Client: What is the target, and where does the binder sit?

Consultant: It is an ABM domain-containing protein from Vibrionaceae, possibly just one domain of it. The site is mostly a surface of strands, with neighbouring loops and part of a helix. All structures and outcomes here are computed, not measured.

Client: Here is the target sequence: MLSVVAFITPKSEFYAECKQKAEGILTATRGEAGCLRFELYENKAKDQLILVENWVDQAALDEHYSQPYITPIFEFYKTALTQEPQIHKMINVEG

And the starting design, a 65-residue minibinder: QNERDMLMTREELIDVLEVLQDATDMSFEIDENGGFIFFNASEEMRSVLEVLVGASDSEPEITFQ

In silico complex, binder last:
């Protein structure tokens, strides 16, 4: 199992659009066979979006990043964010 | 109970912390004042936890052991 926490920090003028684009992929992402969790939150100041994700393995995450509905969002984020998304990937180490 | 603005509720925060506990060597406990005590949190995990807690509607106290 692979866990991901991602922080997205939009420029203030693009916050609403960044949020809407992230909201727009929730249903499709949750429908991907390898998706175990895909939740979107915002912080209290409403200047940062937070994604909490679980994937069956790295291949499932790679498949997610290749989806045609994901590519336009990353293209938009290249200009809409103050910095690149901060993606924290954690690999479950099972006994 | 509070579902506005996609702000993380305390219940949602606990659910996320349980996910991270299952996914890593980190574990957590809730103290008598409602704060969180985290064990075995790497430096990266600590930075993640600080952001998550700060984004919650309750802003609980946290301690790293």
């Amino acid at each position: 199992m692979l866990s991901v926490v991602a922080f997205i920090t939009p420029k203030s003028e693009f916050y609403a659009e960044c949020k809407q684009k992230a909201e727009g992929i929730l249903t499709a992402t949750r429908g991907e066979a390898g998706c175990l969790r895909f939740e979107l939150y915002e912080n209290k100041a409403k200047d940062q979006l937070i994604l909490v994700e679980n994937w069956v393995d790295q291949a499932a995450l790679d498949e997610h990043y290749s989806q045609p509905y994901i590519t336009p969002i990353f293209e938009f984020y290249k200009t809409a964010l103050t910095q690149e998304p901060q993606i924290h990937k954690m690999i479950n180490v099972e006994g | 109970q509070n579902e506005r603005d996609m702000l993380m509720t305390r219940e949602e925060l606990i659910d996320v912390l349980e996910v991270l506990q299952d996914a890593t060597d980190m574990s957590f406990e809730i103290d008598e004042n409602g704060g969180f005590i985290f064990f075995n949190a790497s430096e990266e995990m600590r930075s993640v936890l600080e952001v998550l807690v700060g984004a919650s509607d309750s802003e609980p106290e946290i301690t790293f052991q």

What does the binder mutation A23F do?

Consultant: A23, in the binder's first helix, only grazes target S3, I91, N92 and V93. The mutation is predicted to be harmful. The ring reaches target M1, L2, S3, M90, I91 and N92, but binder M45 loses target M90 and binder V48 loses target V5. Its bulk may shift the second helix.

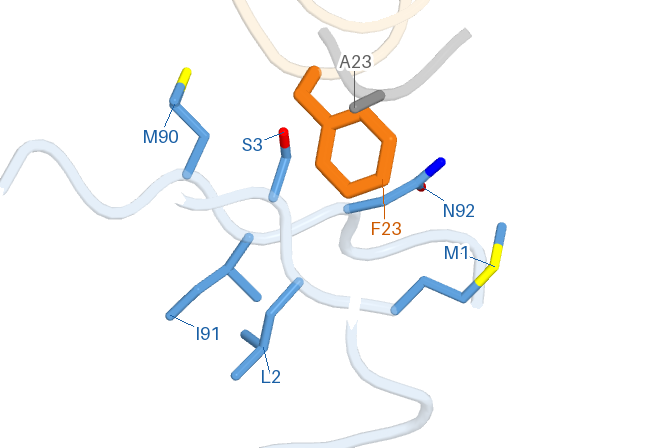
Close-up of A23F with target M1, L2, S3, M90, I91 and N92, showing the old side chain in gray, the new in orange and target residues in blue. Only one of the repeated predictions is pictured each time, with dashes for its possible hydrogen bonds; only those that persist from model to model count as bonds in the text.

Client: What about M8L with V51D?

Consultant: Binder M8, in a loop, rests on target Y41, and V51, in the second helix, on target F7. The modelled interface deteriorates sharply, leaving no reliable placement. A charge against F7 is plausibly costly, but either mutation could be responsible.

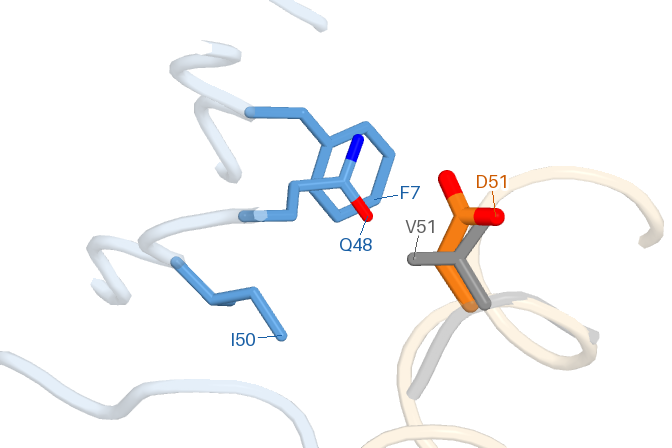
V51D laid onto the earlier design's pose, with target F7, Q48 and I50.

Client: And V19I with L20M?

Consultant: In the first helix, V19 skims target S3, R37 and N54, while L20 meets target M90. The pair is predicted to be harmless, with no real gain. I19 leans on R37 and M20 keeps M90, though binder D15 loses its salt bridge to R37. Gains and losses may cancel.

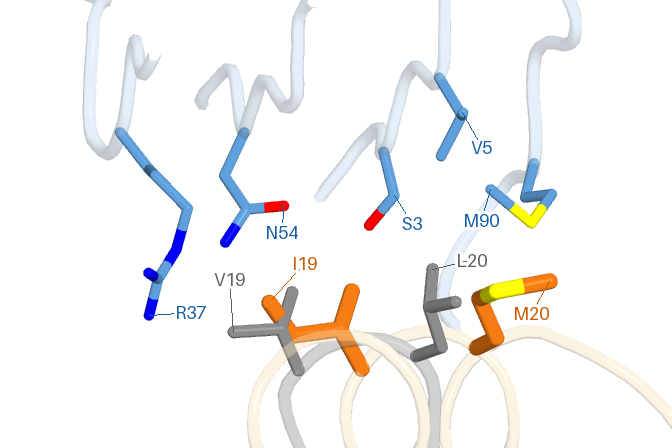
V19I and L20M with target S3, V5, R37, N54 and M90.

Client: How do E44R and D57E fare together?

Consultant: Binder E44, in the second helix, lies against target H88 and hydrogen-bonds to it. Loop residue D57 has a backbone hydrogen bond with target K44. The pair is predicted to diminish binding greatly, and the binder's position becomes uncertain. Reversing the charge beside H88 is a suspect, though not isolated here.

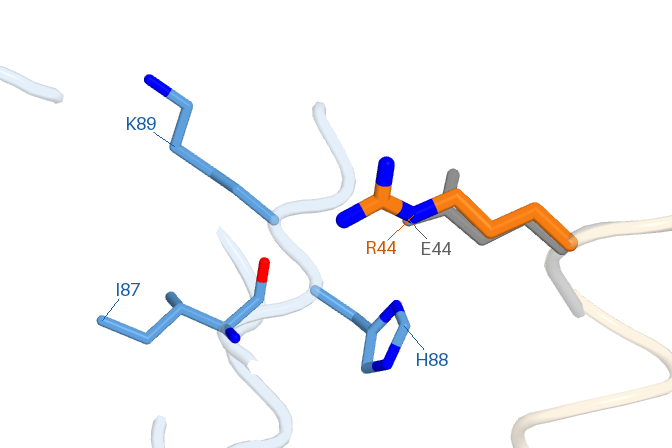
E44R laid onto the earlier design's pose, with target I87, H88 and K89.

Client: What does M8V do alone?

Consultant: It replaces the methionine on target Y41. This is predicted to be very harmful, with no dependable bound arrangement. Short, branched valine probably cannot cover the ring as flexible methionine does, and leucine may share that difficulty.

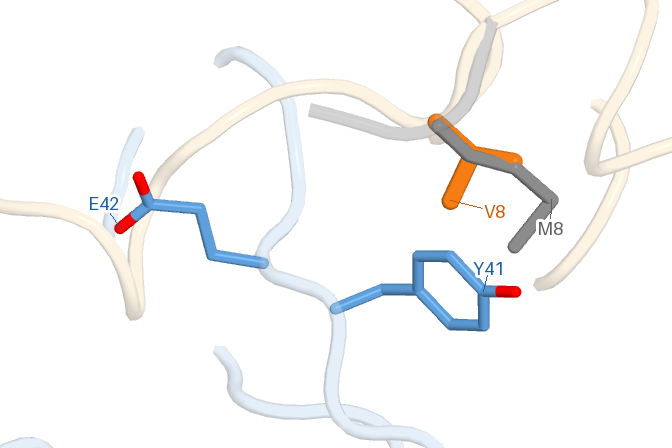
M8V laid onto the earlier design's pose, with target Y41 and E42.

Client: What about S56D with E59Y?

Consultant: Both are binder loop positions. S56 brushes target K44, and E59 lies against that lysine in a salt bridge. The modelled interface deteriorates severely, and no trustworthy placement emerges. Tyrosine's bulk or aspartate's charge might upset the loop; the trial cannot separate them.

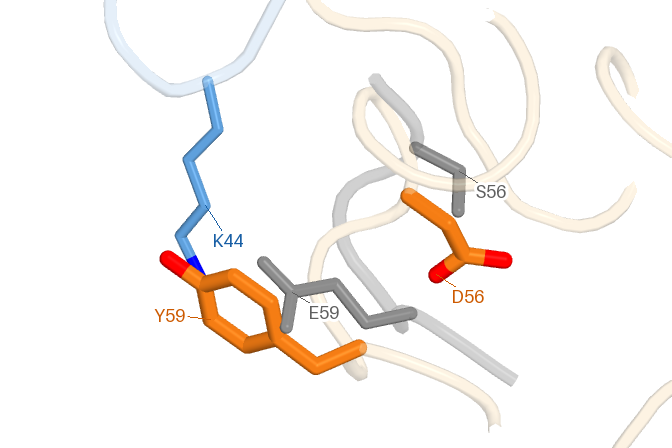
E59Y and S56D with target K44.

Client: And E44K by itself?

Consultant: It replaces the glutamate hydrogen-bonded to target H88. A large loss of binding is predicted, without a credible bound structure. Lysine, like arginine, is positive and cannot accept a hydrogen bond through its side chain, so H88 probably prefers an acidic partner.

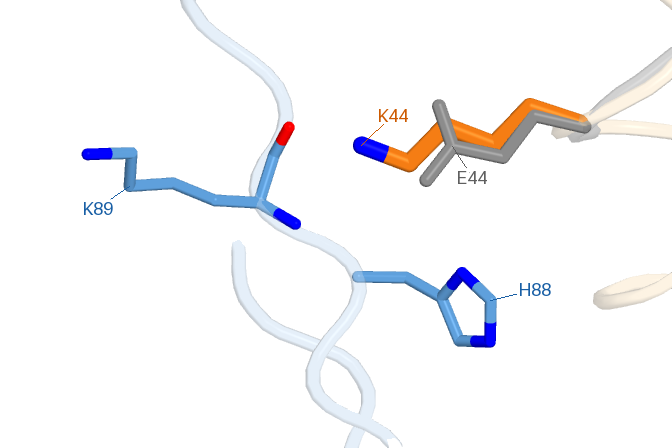
E44K laid onto the earlier design's pose, with target H88 and K89.

Client: How about M6Q with A55S?

Consultant: Binder loop residue M6 nestles among target K19, E23, L40, Y41 and E42, with a backbone-to-backbone hydrogen bond to E42. A55, in the second helix, touches target N43. The pair is predicted to be very harmful, leaving the docking unresolved. Both add polarity, which may matter more at the well-surrounded M6.

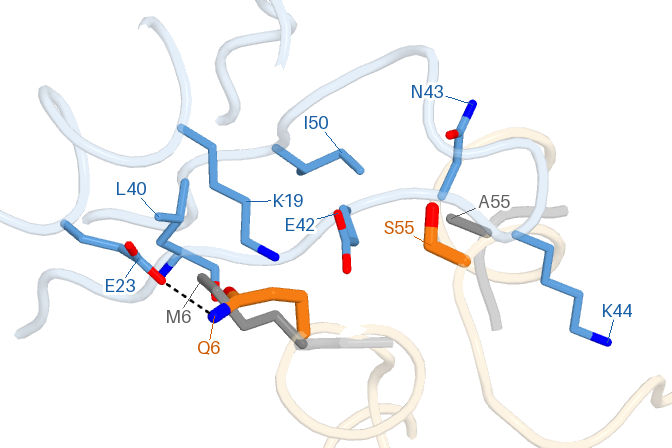
M6Q and A55S with target K19, E23, L40, E42, N43, K44 and I50.

Client: What happens with E12Q and E59S?

Consultant: E12, in the first helix, rests on target Y41, and E59 pairs with target K44. The modelled interface improves, making this the best design so far. Q12 keeps Y41, and S59 hydrogen-bonds to K44, so the salt bridge appears dispensable. Shedding two negative charges may suit a site containing several glutamates, but neither mutation can take the credit alone.

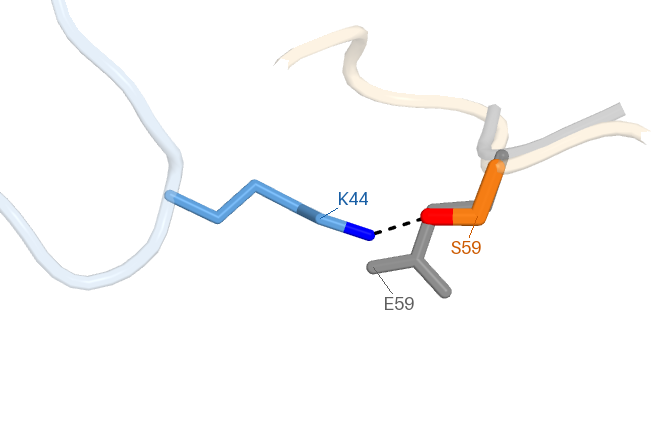
E59S with target K44.

Client: And V48I on top of that?

Consultant: V48, in the second helix, contacts target V5, F7 and H88. The mutation is predicted to boost binding and is kept. I48 touches F7 and H88, so no new partner explains the gain. Its extra carbon may fill this largely nonpolar patch better.

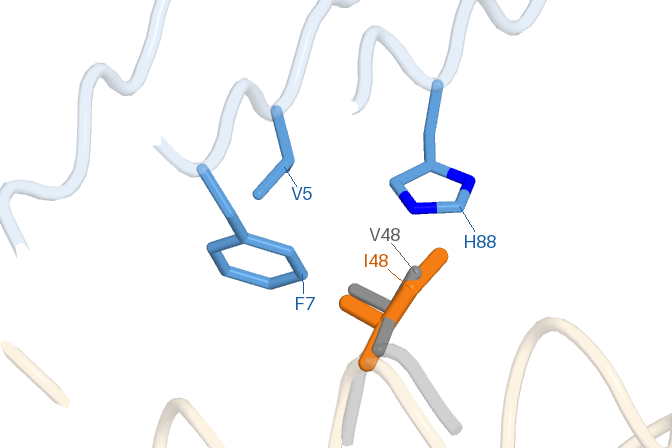
V48I with target V5, F7 and H88.

Client: What about M6Q with Q12I?

Consultant: M6 still sits between target K19, E23 and the L40–E42 stretch, and Q12 is on Y41. The modelled interface deteriorates drastically, with no convincing placement. That echoes the other M6Q trial, but again a second mutation clouds the cause.

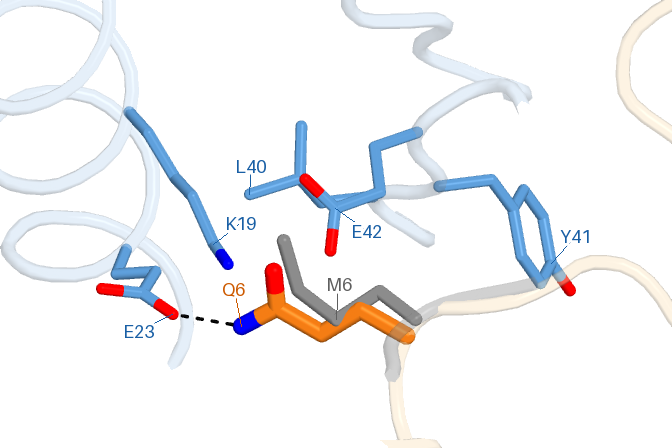
M6Q with target K19, E23, L40, Y41 and E42.

Client: And V51D with A55S?

Consultant: V51 meets target F7, and A55 meets target N43. Together the mutations are predicted to diminish binding greatly. Both contacts persist, and binder L52 also reaches F7. The likely cost is a carboxylate shedding water to sit against a nonpolar ring, although serine may contribute.

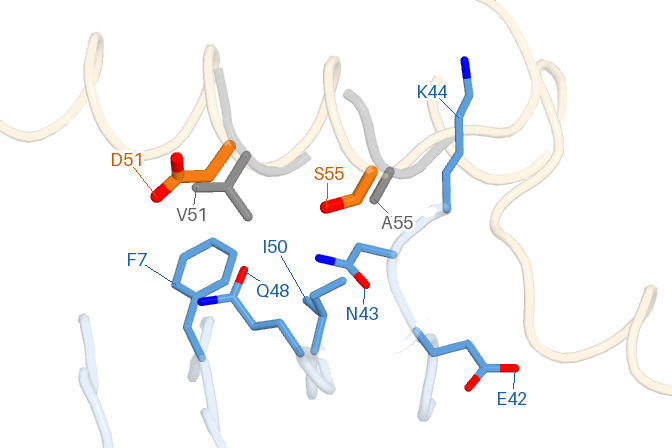
A55S and V51D with target F7, E42, N43, K44, Q48 and I50.

Client: What does Q12I do alone?

Consultant: It replaces the glutamine on target Y41, and is predicted to be very harmful. I12 still touches Y41. Binder L7 loses target K44, while binder D15 gains a salt bridge to target R37 and binder L52 gains target F7. These contacts hardly explain so large a drop. Perhaps the spot suits an unbranched, polar-tipped side chain such as glutamate or glutamine.

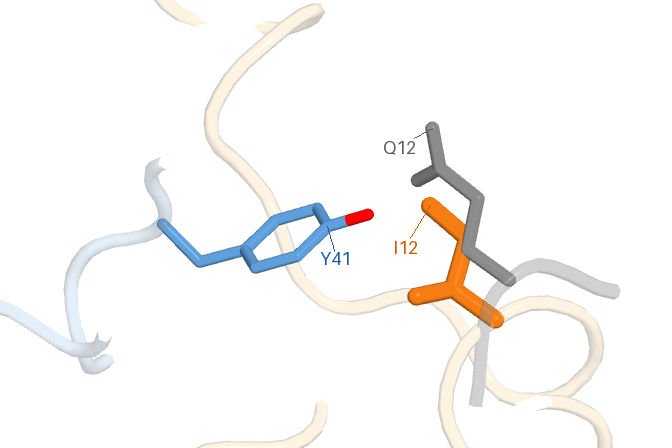
Q12I with target Y41.

Client: How does V19M fare?

Consultant: In the best design so far, V19 touches target R37. Methionine is predicted to be helpful and is carried forward. It spans target S3, R37, V52 and N54, and binder D15 forms a salt bridge with R37, though it also nears the like-charged target E39. The longer, flexible chain probably fills space that valine and isoleucine cannot reach.

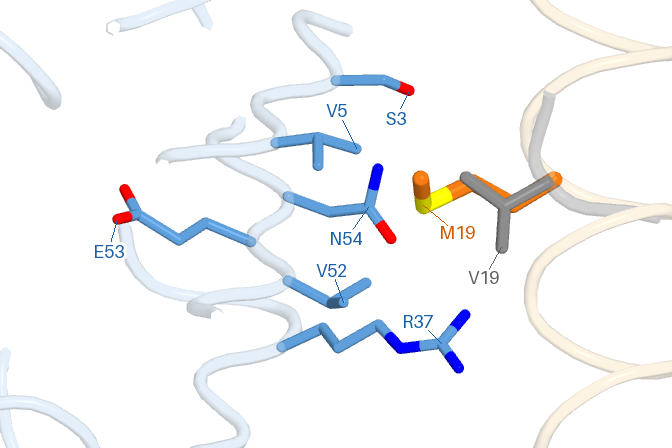
V19M with target S3, V5, R37, V52, E53 and N54.

Client: What about L7I with D25H?

Consultant: Both are in binder loops. L7 lies against target N43 and K44, and D25 has only glancing contact with target V93. The modelled interface improves, so both stay. I7 retains only K44, and H25 remains peripheral. The contacts do not explain the gain or show which mutation supplies it.

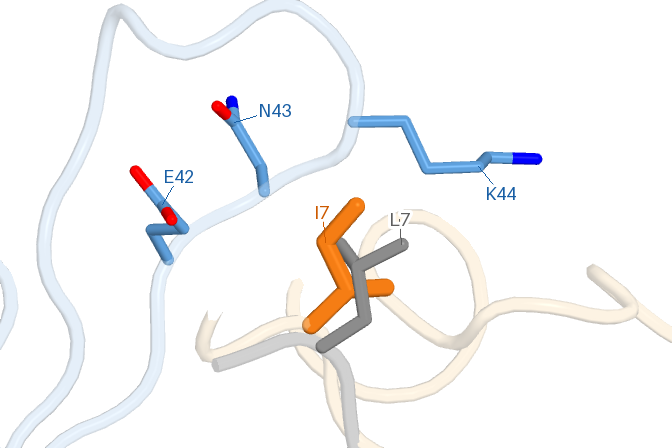
L7I with target E42, N43 and K44.

Client: And M19Y with T24I?

Consultant: M19 spans target S3, R37, V52 and N54, and loop residue T24 touches target M90. The pair is predicted to diminish binding markedly. Y19 keeps R37 and hydrogen-bonds to N54 but loses S3 and V52, while I24 keeps M90. Binder M45 and L52 gain target M90 and V5 respectively, yet binder E44 loses target H88. The rigid ring may shift the binder, though T24I could share the blame.

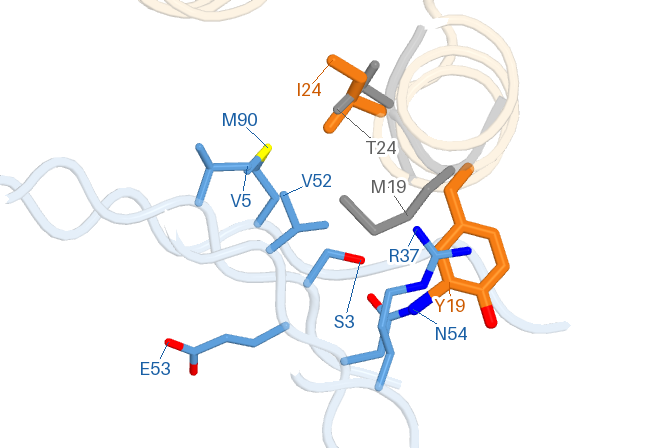
M19Y and T24I with target S3, V5, R37, V52, E53, N54 and M90.

Client: How about A23M with D57Q?

Consultant: A23 lightly touches target S3, M90, I91 and N92, and D57 now only grazes target K44. The pair is predicted to be harmless but no better, and is not kept. M23 reaches target M1, L2, S3, I91 and N92, while Q57 stays marginal. As with phenylalanine, extra contact at this edge seems to buy little.

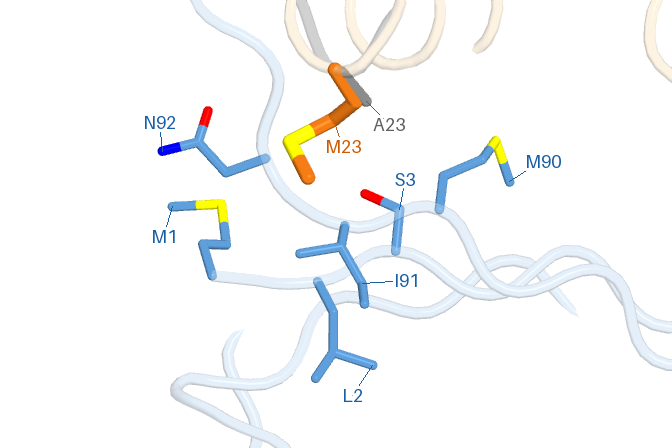
A23M with target M1, L2, S3, M90, I91 and N92.

Client: What does R4V do?

Consultant: Binder R4, in a loop, makes no consistent contact with the target. Predicted binding is essentially unchanged, so arginine stays. Valine makes no lasting contact either, which probably explains the indifference.

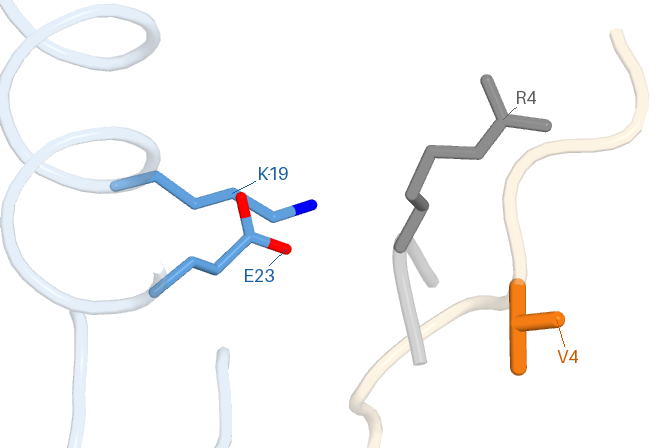
R4V with target K19 and E23.

Client: Which design comes out best overall?

Consultant: The one carrying L7I, E12Q, V19M, D25H, V48I and E59S. Its modelled interface is confidently placed and greatly improved over the start.

Its sequence is: QNERDMIMTREQLIDVLEMLQDATHMSFEIDENGGFIFFNASEEMRSILEVLVGASDSSPEITFQ

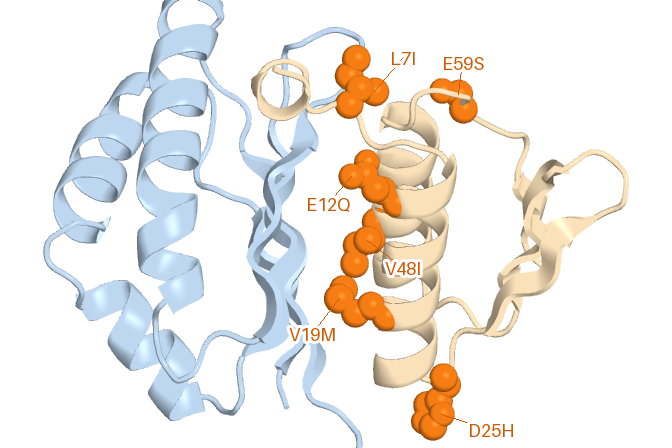
The whole final complex, with the target in pale blue, the binder in pale orange and side chains that differ from the start as orange spheres.

Client: So what does this target want from a binder?

Consultant: The predictions favor well-fitted nonpolar side chains across the strands: binder M19 reaching target S3, R37, V52 and N54, I48 on target V5, F7 and H88, and V51 on target F7. Binder V16 covers target V52, and L20 and T24 cover target M90. Around target Y41, they favor methionine at binder positions 6 and 8 and glutamine at 12. Polar links complete the interface: binder E44 to target H88, D15 to target R37, and S59 to target K44.

They argue against valine at binder position 8, isoleucine at 12, phenylalanine at 23 and a positive charge at 44. Glutamine at 6, tyrosine at 19 or 59, and aspartate at 51 also look risky, though they appear only alongside other mutations.